Designing an antibody against a bacterial DNA repair methyltransferase

The antibody Fv studied here covers the C-terminal helix and neighbouring loops of a bacterial methylated-DNA--protein-cysteine methyltransferase. This surface mixes nonpolar side chains with charged ones and exposed backbone. Every structure and binding effect described below is computed, not measured.

Target: MTELFVDFIKTPIGLVEVKANVKGLVSIAFIDEAERIGGNNSEHTDEAVKQLDEYFRGQRKTFSLNLDANGTEFQESVWKALVDVPYGETASYGEIAKRIGKPKAMRAVGAANGRNPLAIVVPCHRIIGSTGKLVGYASGVDRKTFLLDLESS

Starting design: VH: QVQLQQSGPEVVKPGASVKMSCKASGYTFTSYAMHWVRQKPGQGLDWIGYIYPGTGDTDYDEKFKGKATLTSDTSTSTAYMELSSLRSEDTAVYYCARVKGPTVGPGSFAYWGQGTLVTVSS VL: DIVMTQSPDSLAVSLGERVTMNCKSSQSLLADFGPLFGLAWYQQKPGQSPKLLIYWEIYRASGVPDRFSGSGSGTDFTLTISSVQAEDVAVYYCQQYKSGITFGGGTKLEIK

Predicted complex (target, then binder):
């Protein structure tokens, strides 16, 4: 049984719930207000809320936070590679697959990207899709649109 | 230093076609939609359509379907617009414009070309 | 299509005055994912290309002076210039990108 701490921040793109254990952050997710369940905060959740606020104000480009999100070995390798994609830049699924030494694993990289437990801080929004991802999407704007606009000059 | 350099002005007769270019530099050409916008003399802005160079996907405003054709050449980082069956009312400045973030489809336009003046006269 | 209507068509003001101009949409520009509006403002000085001023209703684009601000909600949006400078002589356009892309007709700003 792992003790979890929780805090929340309202952002321009929705309510964000931040969860941490004693080692670091385990979850950053958009939630509905009705799903909000309070709890004790920690130094990890306090710092995450502060840095997320600075990010959305355009004042922060990099995060300095302790992360303890768990996944398969493959998922964690993808998330570590995502953290290295700089603010204002993007990478393809194929580029991430190459960086983790599995250049043929593009679809598995896409799946791991979609299971990112730490929204924004692990920048899954900075991965732009291959031809297959982009076909038939043209319906409008989403959170990724805003985040990429915020990060672009 | 993102730059969009458009081809020079065109003077053409009614019924002709014109193909203009927008050469992009300073960013990854295939990652950002390129939009085209018309401005008739003394008038406002009309959206024509976009192309996403990464896939070649296009979309057009209804009134420009069959009139404008958008293409790109990723090897030269150049977007093209061809206007067909030109009439005097097609006289305008035509701009290329790049979306702010690396998205496909709708967005705000952070970078604009200098415009290409097309004059259709007899 | 979402129709964008700007008012006034033109206005003339003295240097240093506070100016507001309005943009109305025929449908809500509220994004599905949060309290944001898919709206941008552009400045077009005489003989120049449009320049992005404001995106997502309230965010200033890079290099845009603090005297420019956006506000509004739903279908009513305002661009404000807190203290007009000589270089602000231009036509100002709003643009929606909630669903497709349409521009307003423009508001011409002149200095008396």
């Amino acid at each position: 049984m792992t003790e979890l701490f929780v805090d929340f921040i309202k952002t321009p793109i929705g309510l964000v719930e931040v969860k941490a254990n004693v080692k670091g952050l385990v979850s950053i997710a958009f939630i509905d207000e009705a799903e909000r369940i309070g709890g004790n905060n920690s130094e990890h959740t306090d710092e995450a809320v502060k840095q997320l606020d600075e990010y959305f104000r355009g004042q922060r480009k990099t995060f300095s936070l302790n992360l303890d999100a768990n996944g398969t070995e493959f998922q964690e390798s993808v998330w570590k590679a995502l953290v290295d994609v700089p603010y204002g830049e993007t990478a393809s699924y194929g580029e991430i697959a190459k960086r983790i030494g599995k250049p043929k694993a593009m679809r598995a990289v896409g799946a791991a990207n979609g299971r990112n437990p730490l929204a924004i801080v692990v920048p899954c929004h900075r991965i732009i899709g291959s031809t297959g991802k982009l076909v038939g999407y043209a319906s409008g704007v989403d959170r990724k649109t805003f985040l990429l606009d915020l990060e672009s000059s | 230093q993102v730059q969009l350099q458009q081809s020079g002005p065109e003077v053409v007769k009614p019924g002709a076609s014109v193909k203009m270019s927008c050469k992009a530099s300073g960013y990854t050409f295939t990652s950002y939609a390129m939009h085209w916008v018309r401005q008739k003399p003394g008038q406002g802005l009309d959206w024509i359509g976009y192309i996403y160079p990464g896939t070649g996907d296009t979309d057009y405003d209804e009134k420009f379907k069959g009139k404008a054709t958008l293409t790109s050449d990723t090897s030269t980082s150049t977007a093209y617009m061809e206007l067909s069956s030109l009439r005097s009312e097609d006289t305008a400045v035509y701009y290329c414009a790049r979306v702010k973030g690396p998205t496909v489809g709708p967005g705000s336009f952070a970078y604009w070309g200098q415009g290409t003046l097309v004059t259709v006269s007899s | 299509d979402i129709v964008m209507t700007q008012s006034p068509d033109s206005l003339a003001v003295s240097l240093g005055e506070r100016v507001t101009m309005n943009c109305k949409s025929s449908q809500s520009l509220l994004a599905d994912f949060g309290p944001l509006f898919g709206l941008a403002w552009y400045q077009q000085k005489p003989g120049q290309s449009p320049k992005l001023l404001i995106y997502w209703e309230i965010y200033r684009a890079s290099g845009v002076p603090d005297r420019f601000s956006g506000s509004g909600s739903g279908t009513d949006f305002t661009l404000t210039i807190s203290s007009v400078q000589a270089e602000d002589v231009a036509v100002y356009y709003c643009q929606q990108y909630k669903s497709g892309i349409t521009f307003g007709g423009g508001t011409k700003l002149e200095i008396k």

HC and LC mark the binder's heavy and light chains, numbered sequentially rather than by an antibody scheme. Residues without a chain label belong to the target.

At the start, HC K100 hydrogen-bonds to the backbone of target D149 and S152, and HC P102 rests on T90 and L148. LC L36 spans P12 and F146, while LC Y55 and LC W56 meet D149. Each mutant is built from and compared with the baseline, the best design so far.

What does LC G34L/S62V/Y97W do to binding?

Prediction: Computed binding goes down, and the baseline stays. LC L34 reaches target I13, D142 and R143, and LC V62 meets S153, where the old residues made only glancing contact. However, LC W97 finds no steady partner, the pose shifts, and LC F33 loses I13 and V141. The added bulk may displace existing packing.

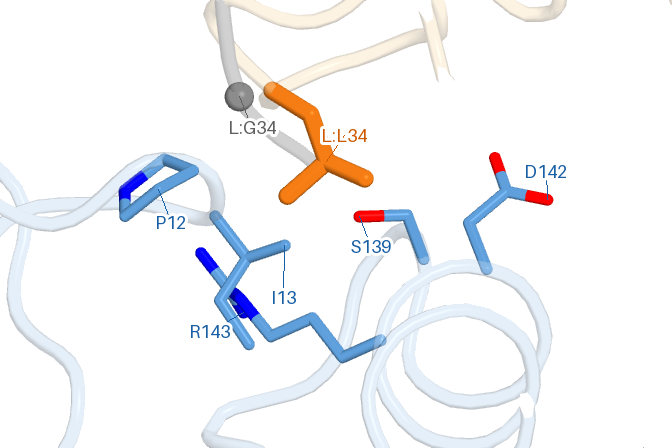
LC G34L near target I13, D142 and R143, with the old side chain gray, the new one orange and target residues blue. Throughout, dashed lines are the polar contacts of just the one model drawn; some don't hold up in repeat predictions, and the text doesn't count them.

How does HC Y50L/Y52S fare with LC L36F?

Prediction: The set is predicted to impair binding and is dropped. HC L50 gains packing on target L134, HC S52 remains peripheral, and LC F36 keeps the leucine's partners, P12 and F146. LC W56 loses T145, but gains elsewhere leave the cause unclear.

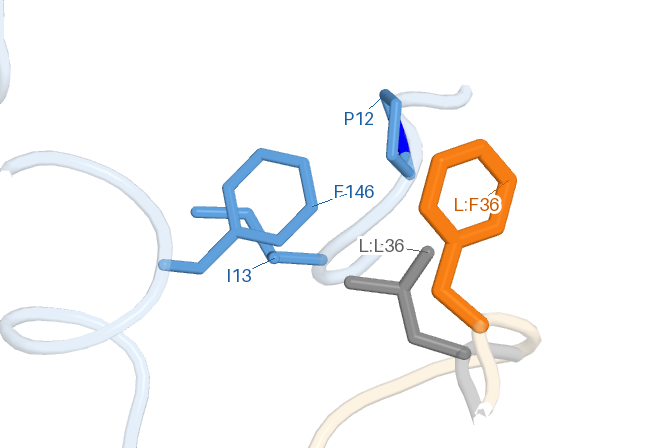
LC L36F beside target P12, I13 and F146.

What follows from HC K100G/T103H with LC W56H?

Prediction: Computed binding falls sharply. The replaced residues supplied hydrogen bonds to target D149 and S152 and packing along the helix. The mutant cannot be placed reliably, so its contacts are unknown and no single substitution can be blamed.

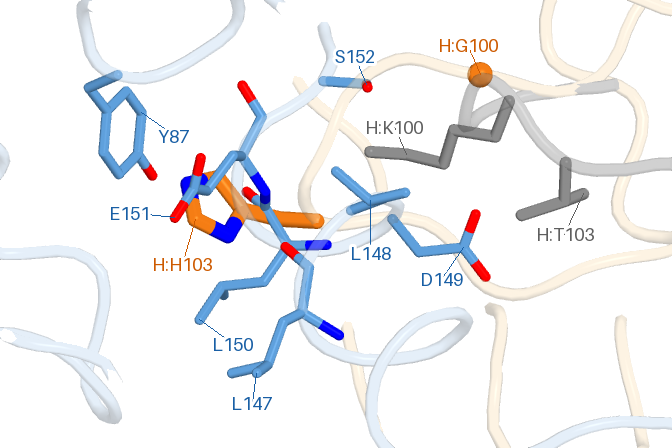
HC K100G/T103H overlaid on the baseline pose, near target L148, D149 and S152.

What happens when HC Y52F joins LC G38K/Y59F?

Prediction: Computed binding goes up, and all three substitutions enter the baseline. LC K38 forms a salt bridge with target D142, where glycine had no steady contact. HC F52 settles against T131 and G132, whereas tyrosine only grazed the target, and LC F59 adds P12 to its F146 contact. Charge pairing and nonpolar packing plausibly help, but the pose also shifts and the contributions cannot be separated.

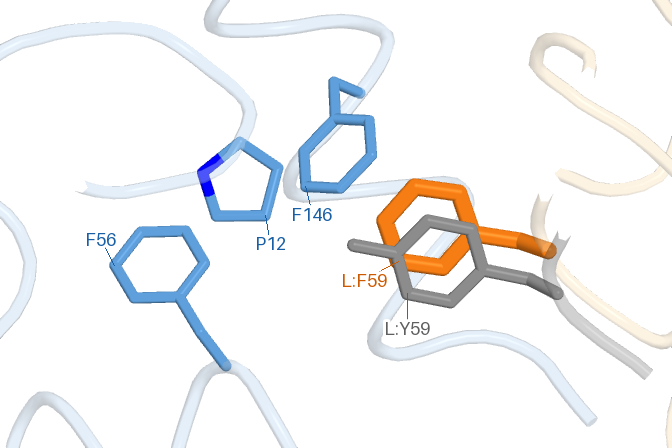
LC Y59F with target P12, F56 and F146.

What is the effect of LC F59N?

Prediction: It is expected to impair binding, so LC F59 stays. Asparagine still meets target F146 but loses P12. A small polar amide probably suits these two nonpolar rings less well than a phenyl ring that spans both.

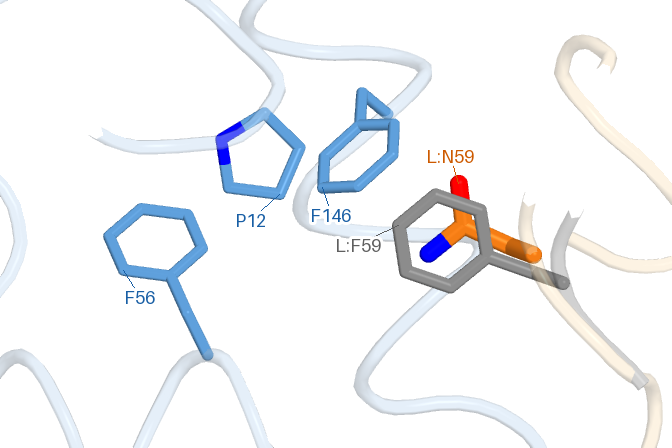
LC F59N with target P12, F56 and F146.

How does binding respond to LC Y55K, in the framework?

Prediction: Computed binding drops steeply, and tyrosine is retained. The ring lay against target D149, which lysine only brushes, forming no salt bridge despite its opposite charge. LC W56 also loses its packing on D149, and HC K100 a hydrogen bond to it. The tyrosine may help organize this part of the interface.

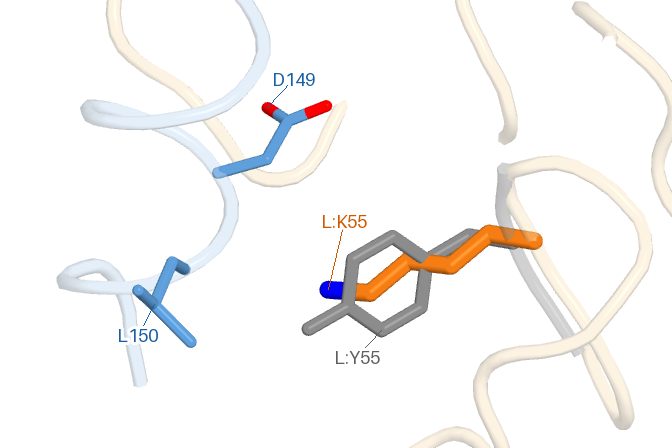
LC Y55K near target D149 and L150.

What comes of HC F52M/P102W with LC L36G?

Prediction: This mutant is predicted to impair binding and is set aside. HC W102 trades proline's contact with target T90 for a broad patch including I128 and L134, while keeping L148. Meanwhile, HC M52 loosens from T131 and G132, and LC G36 gives up packing on P12 and F146. The losses may outweigh the tryptophan's reach.

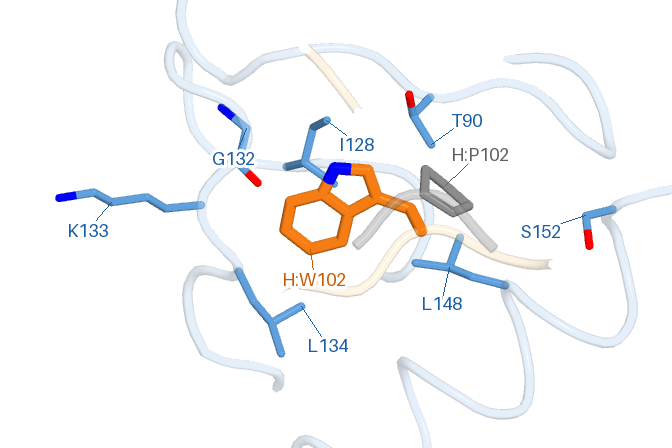
HC P102W among target T90, I128, L134 and L148.

What about HC F52N/P102W with LC A31R?

Prediction: A large fall in computed binding leaves the baseline in place. Previously, HC F52 met target T131 and G132, HC P102 met T90 and L148, and LC A31 met D142. No dependable arrangement emerges for the mutant, so contacts cannot explain the fall.

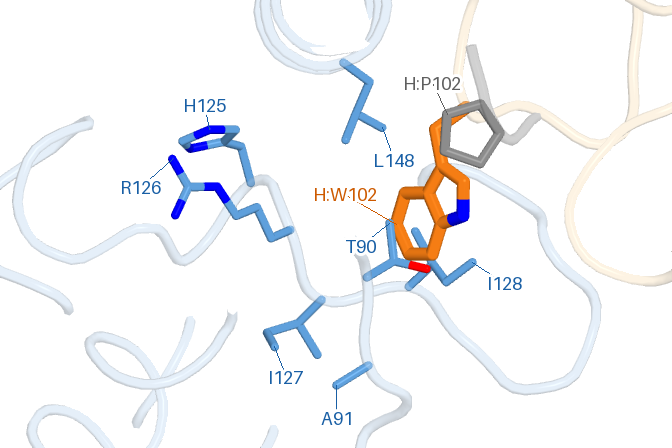
HC P102W overlaid on the baseline pose, near target T90, I128 and L148.

Does HC A110Y change binding?

Prediction: Computed binding goes down, so alanine remains. Tyrosine lies against target S153, which alanine hardly reached, and HC P102 gains I128, but HC K100 stops packing on D149. These changes do not clearly account for the decline.

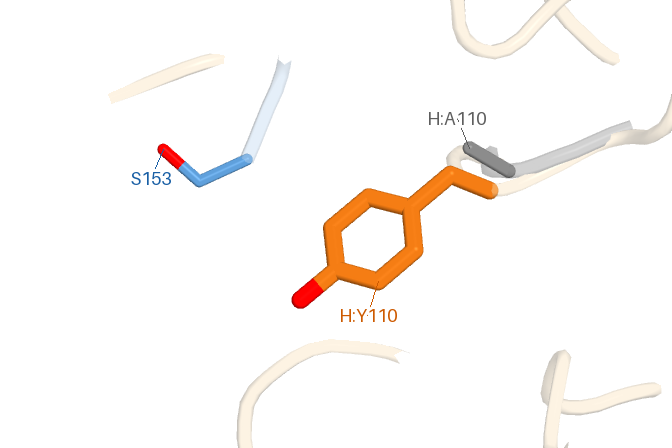
HC A110Y beside target S153.

How does LC P35L fare?

Prediction: Leucine is predicted to improve binding and joins the baseline. Proline only skimmed target P12, whereas leucine rests against I13, and LC D32 gains a hydrogen bond to the D142 backbone. A longer aliphatic side chain probably reaches the nonpolar I13 more readily.

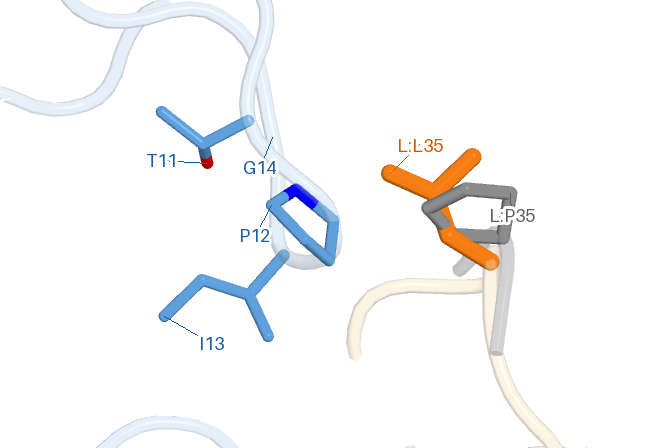
LC P35L near target T11, P12, I13 and G14.

What does HC T103Q/V104E do alongside LC L35F?

Prediction: The combination is expected to impair binding severely and is discarded. In the baseline, HC T103 touches target L134, HC V104 touches G132, and LC L35 touches I13. Added charge or bulk could disturb this packing, but the mutant's placement is too uncertain to tell.

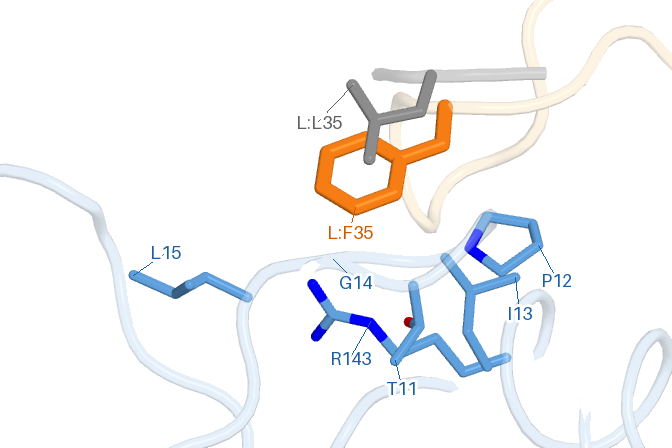
LC L35F overlaid on the baseline pose, near target P12, I13 and R143.

What results from HC P102L with LC L36N/Y55V?

Prediction: Computed binding goes far down, and the baseline holds. HC L102 contacts target I128 instead of T90 and L148. LC N36 loses the packing on P12 and F146, and LC V55 no longer reaches D149. Giving up three established patches together is a likely cause.

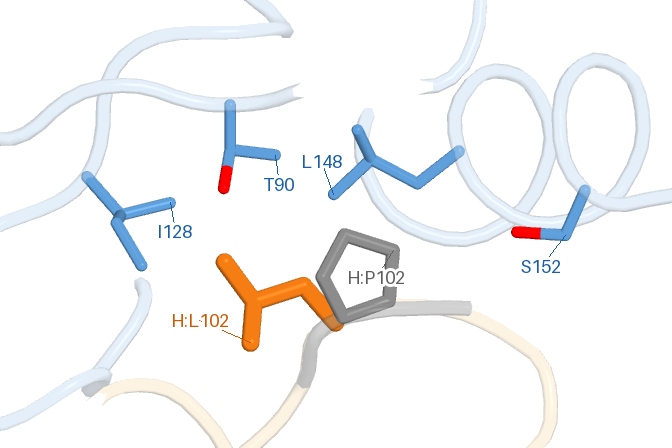
HC P102L with target T90, I128, L148 and S152.

What is the effect of LC L35I?

Prediction: Computed binding is about the same, and leucine stays. Both isomers sit against target I13, suggesting that aliphatic character matters more here than where the side chain branches.

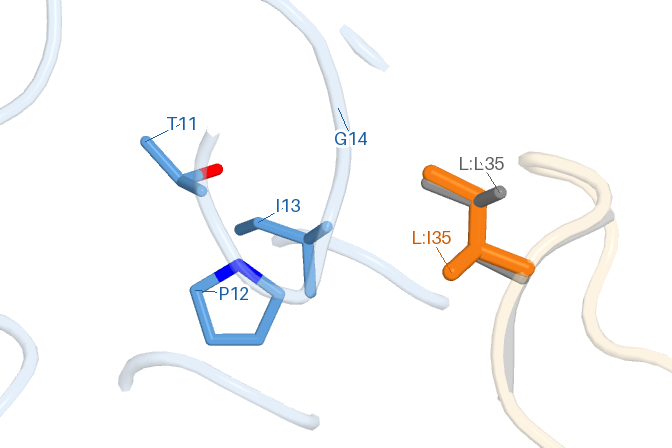
LC L35I near target P12, I13 and G14.

How does binding respond to HC K100M?

Prediction: Little change is expected, so lysine is kept. Methionine lies against target D149 and S153 without lysine's hydrogen bonds to D149 and S152. Its packing may compensate. LC Y55 and LC W56 also stop packing on D149 here, so losing those contacts cannot by itself explain the LC Y55K result.

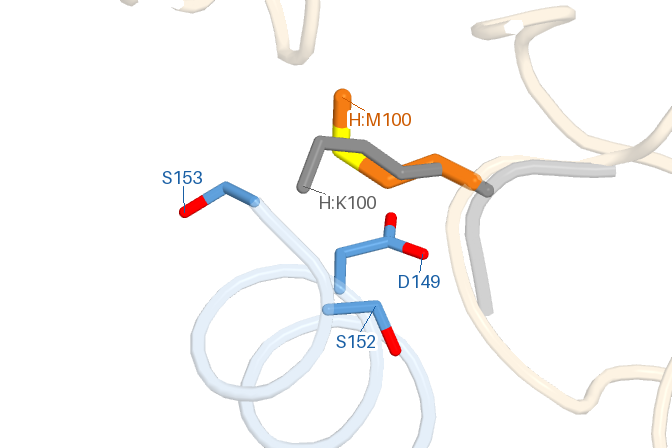
HC K100M beside target D149, S152 and S153.

What happens with LC F33W/L36S/W56G?

Prediction: These substitutions are predicted to impair binding greatly, and none is kept. LC F33 covered target I13, D142 and R143, LC L36 covered P12 and F146, and LC W56 lay along the helix, hydrogen-bonding to D149. Shrinking the latter two probably removes important nonpolar surface, though there is no trustworthy model of the new contacts.

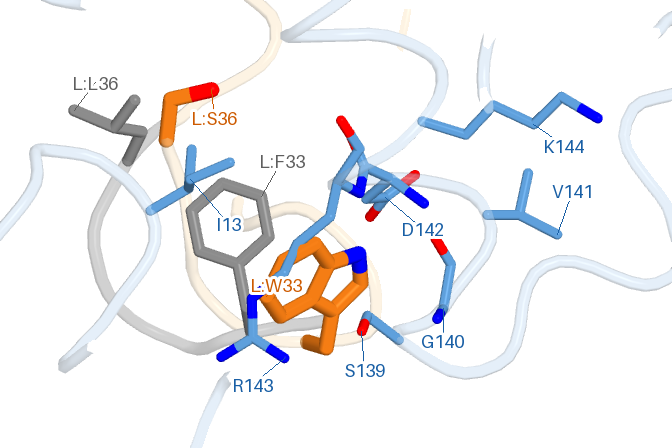
LC F33W/L36S overlaid on the baseline pose, near target I13, D142 and R143.

Does HC F52L change binding?

Prediction: Computed binding holds roughly level, and phenylalanine remains. Leucine meets target K133 instead of T131 and G132, and HC D57 gains a salt bridge to K133. HC V104 loses G132, and LC D32 loses its bond to the D142 backbone. Gains and losses appear to balance.

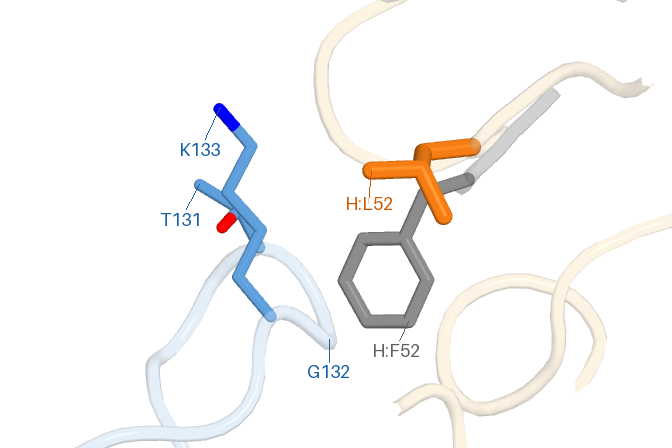
HC F52L with target T131, G132 and K133.

The best design overall carries HC Y52F and LC P35L/G38K/Y59F. Its predicted binding is far better than the starting design's, and its interface is modelled with confidence.

Final design: VH: QVQLQQSGPEVVKPGASVKMSCKASGYTFTSYAMHWVRQKPGQGLDWIGYIFPGTGDTDYDEKFKGKATLTSDTSTSTAYMELSSLRSEDTAVYYCARVKGPTVGPGSFAYWGQGTLVTVSS VL: DIVMTQSPDSLAVSLGERVTMNCKSSQSLLADFGLLFKLAWYQQKPGQSPKLLIYWEIFRASGVPDRFSGSGSGTDFTLTISSVQAEDVAVYYCQQYKSGITFGGGTKLEIK

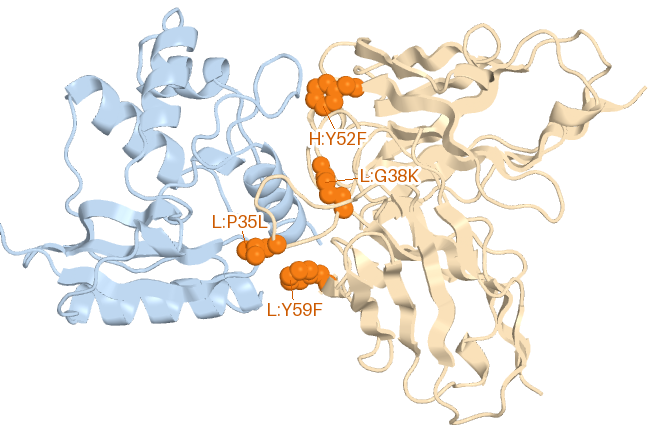
The whole final complex, with the target pale blue, the binder pale orange, and the side chains from HC Y52F and LC P35L/G38K/Y59F as orange spheres.

The predictions favor nonpolar cover over target P12, I13 and F146: leucine or isoleucine at LC 35 and phenylalanine at LC 59, alongside LC F33 and LC L36. Along the helix, they favor the aromatic LC Y55 and LC W56 near D149, and a positive LC K38 opposite D142. HC P102 provides compact packing on T90 and L148. Among these positions, only LC 35, 55 and 59 are tested singly, so the other preferences are less certain.

There is some freedom at HC 52, which accepts phenylalanine or leucine, and at HC 100, which accepts lysine or methionine. The predictions argue against lysine at LC 55, asparagine at LC 59, tyrosine at HC 110, and combinations that strip nonpolar bulk from LC 36 or LC 56. They favor extending the existing packing while keeping its aromatic and aliphatic core.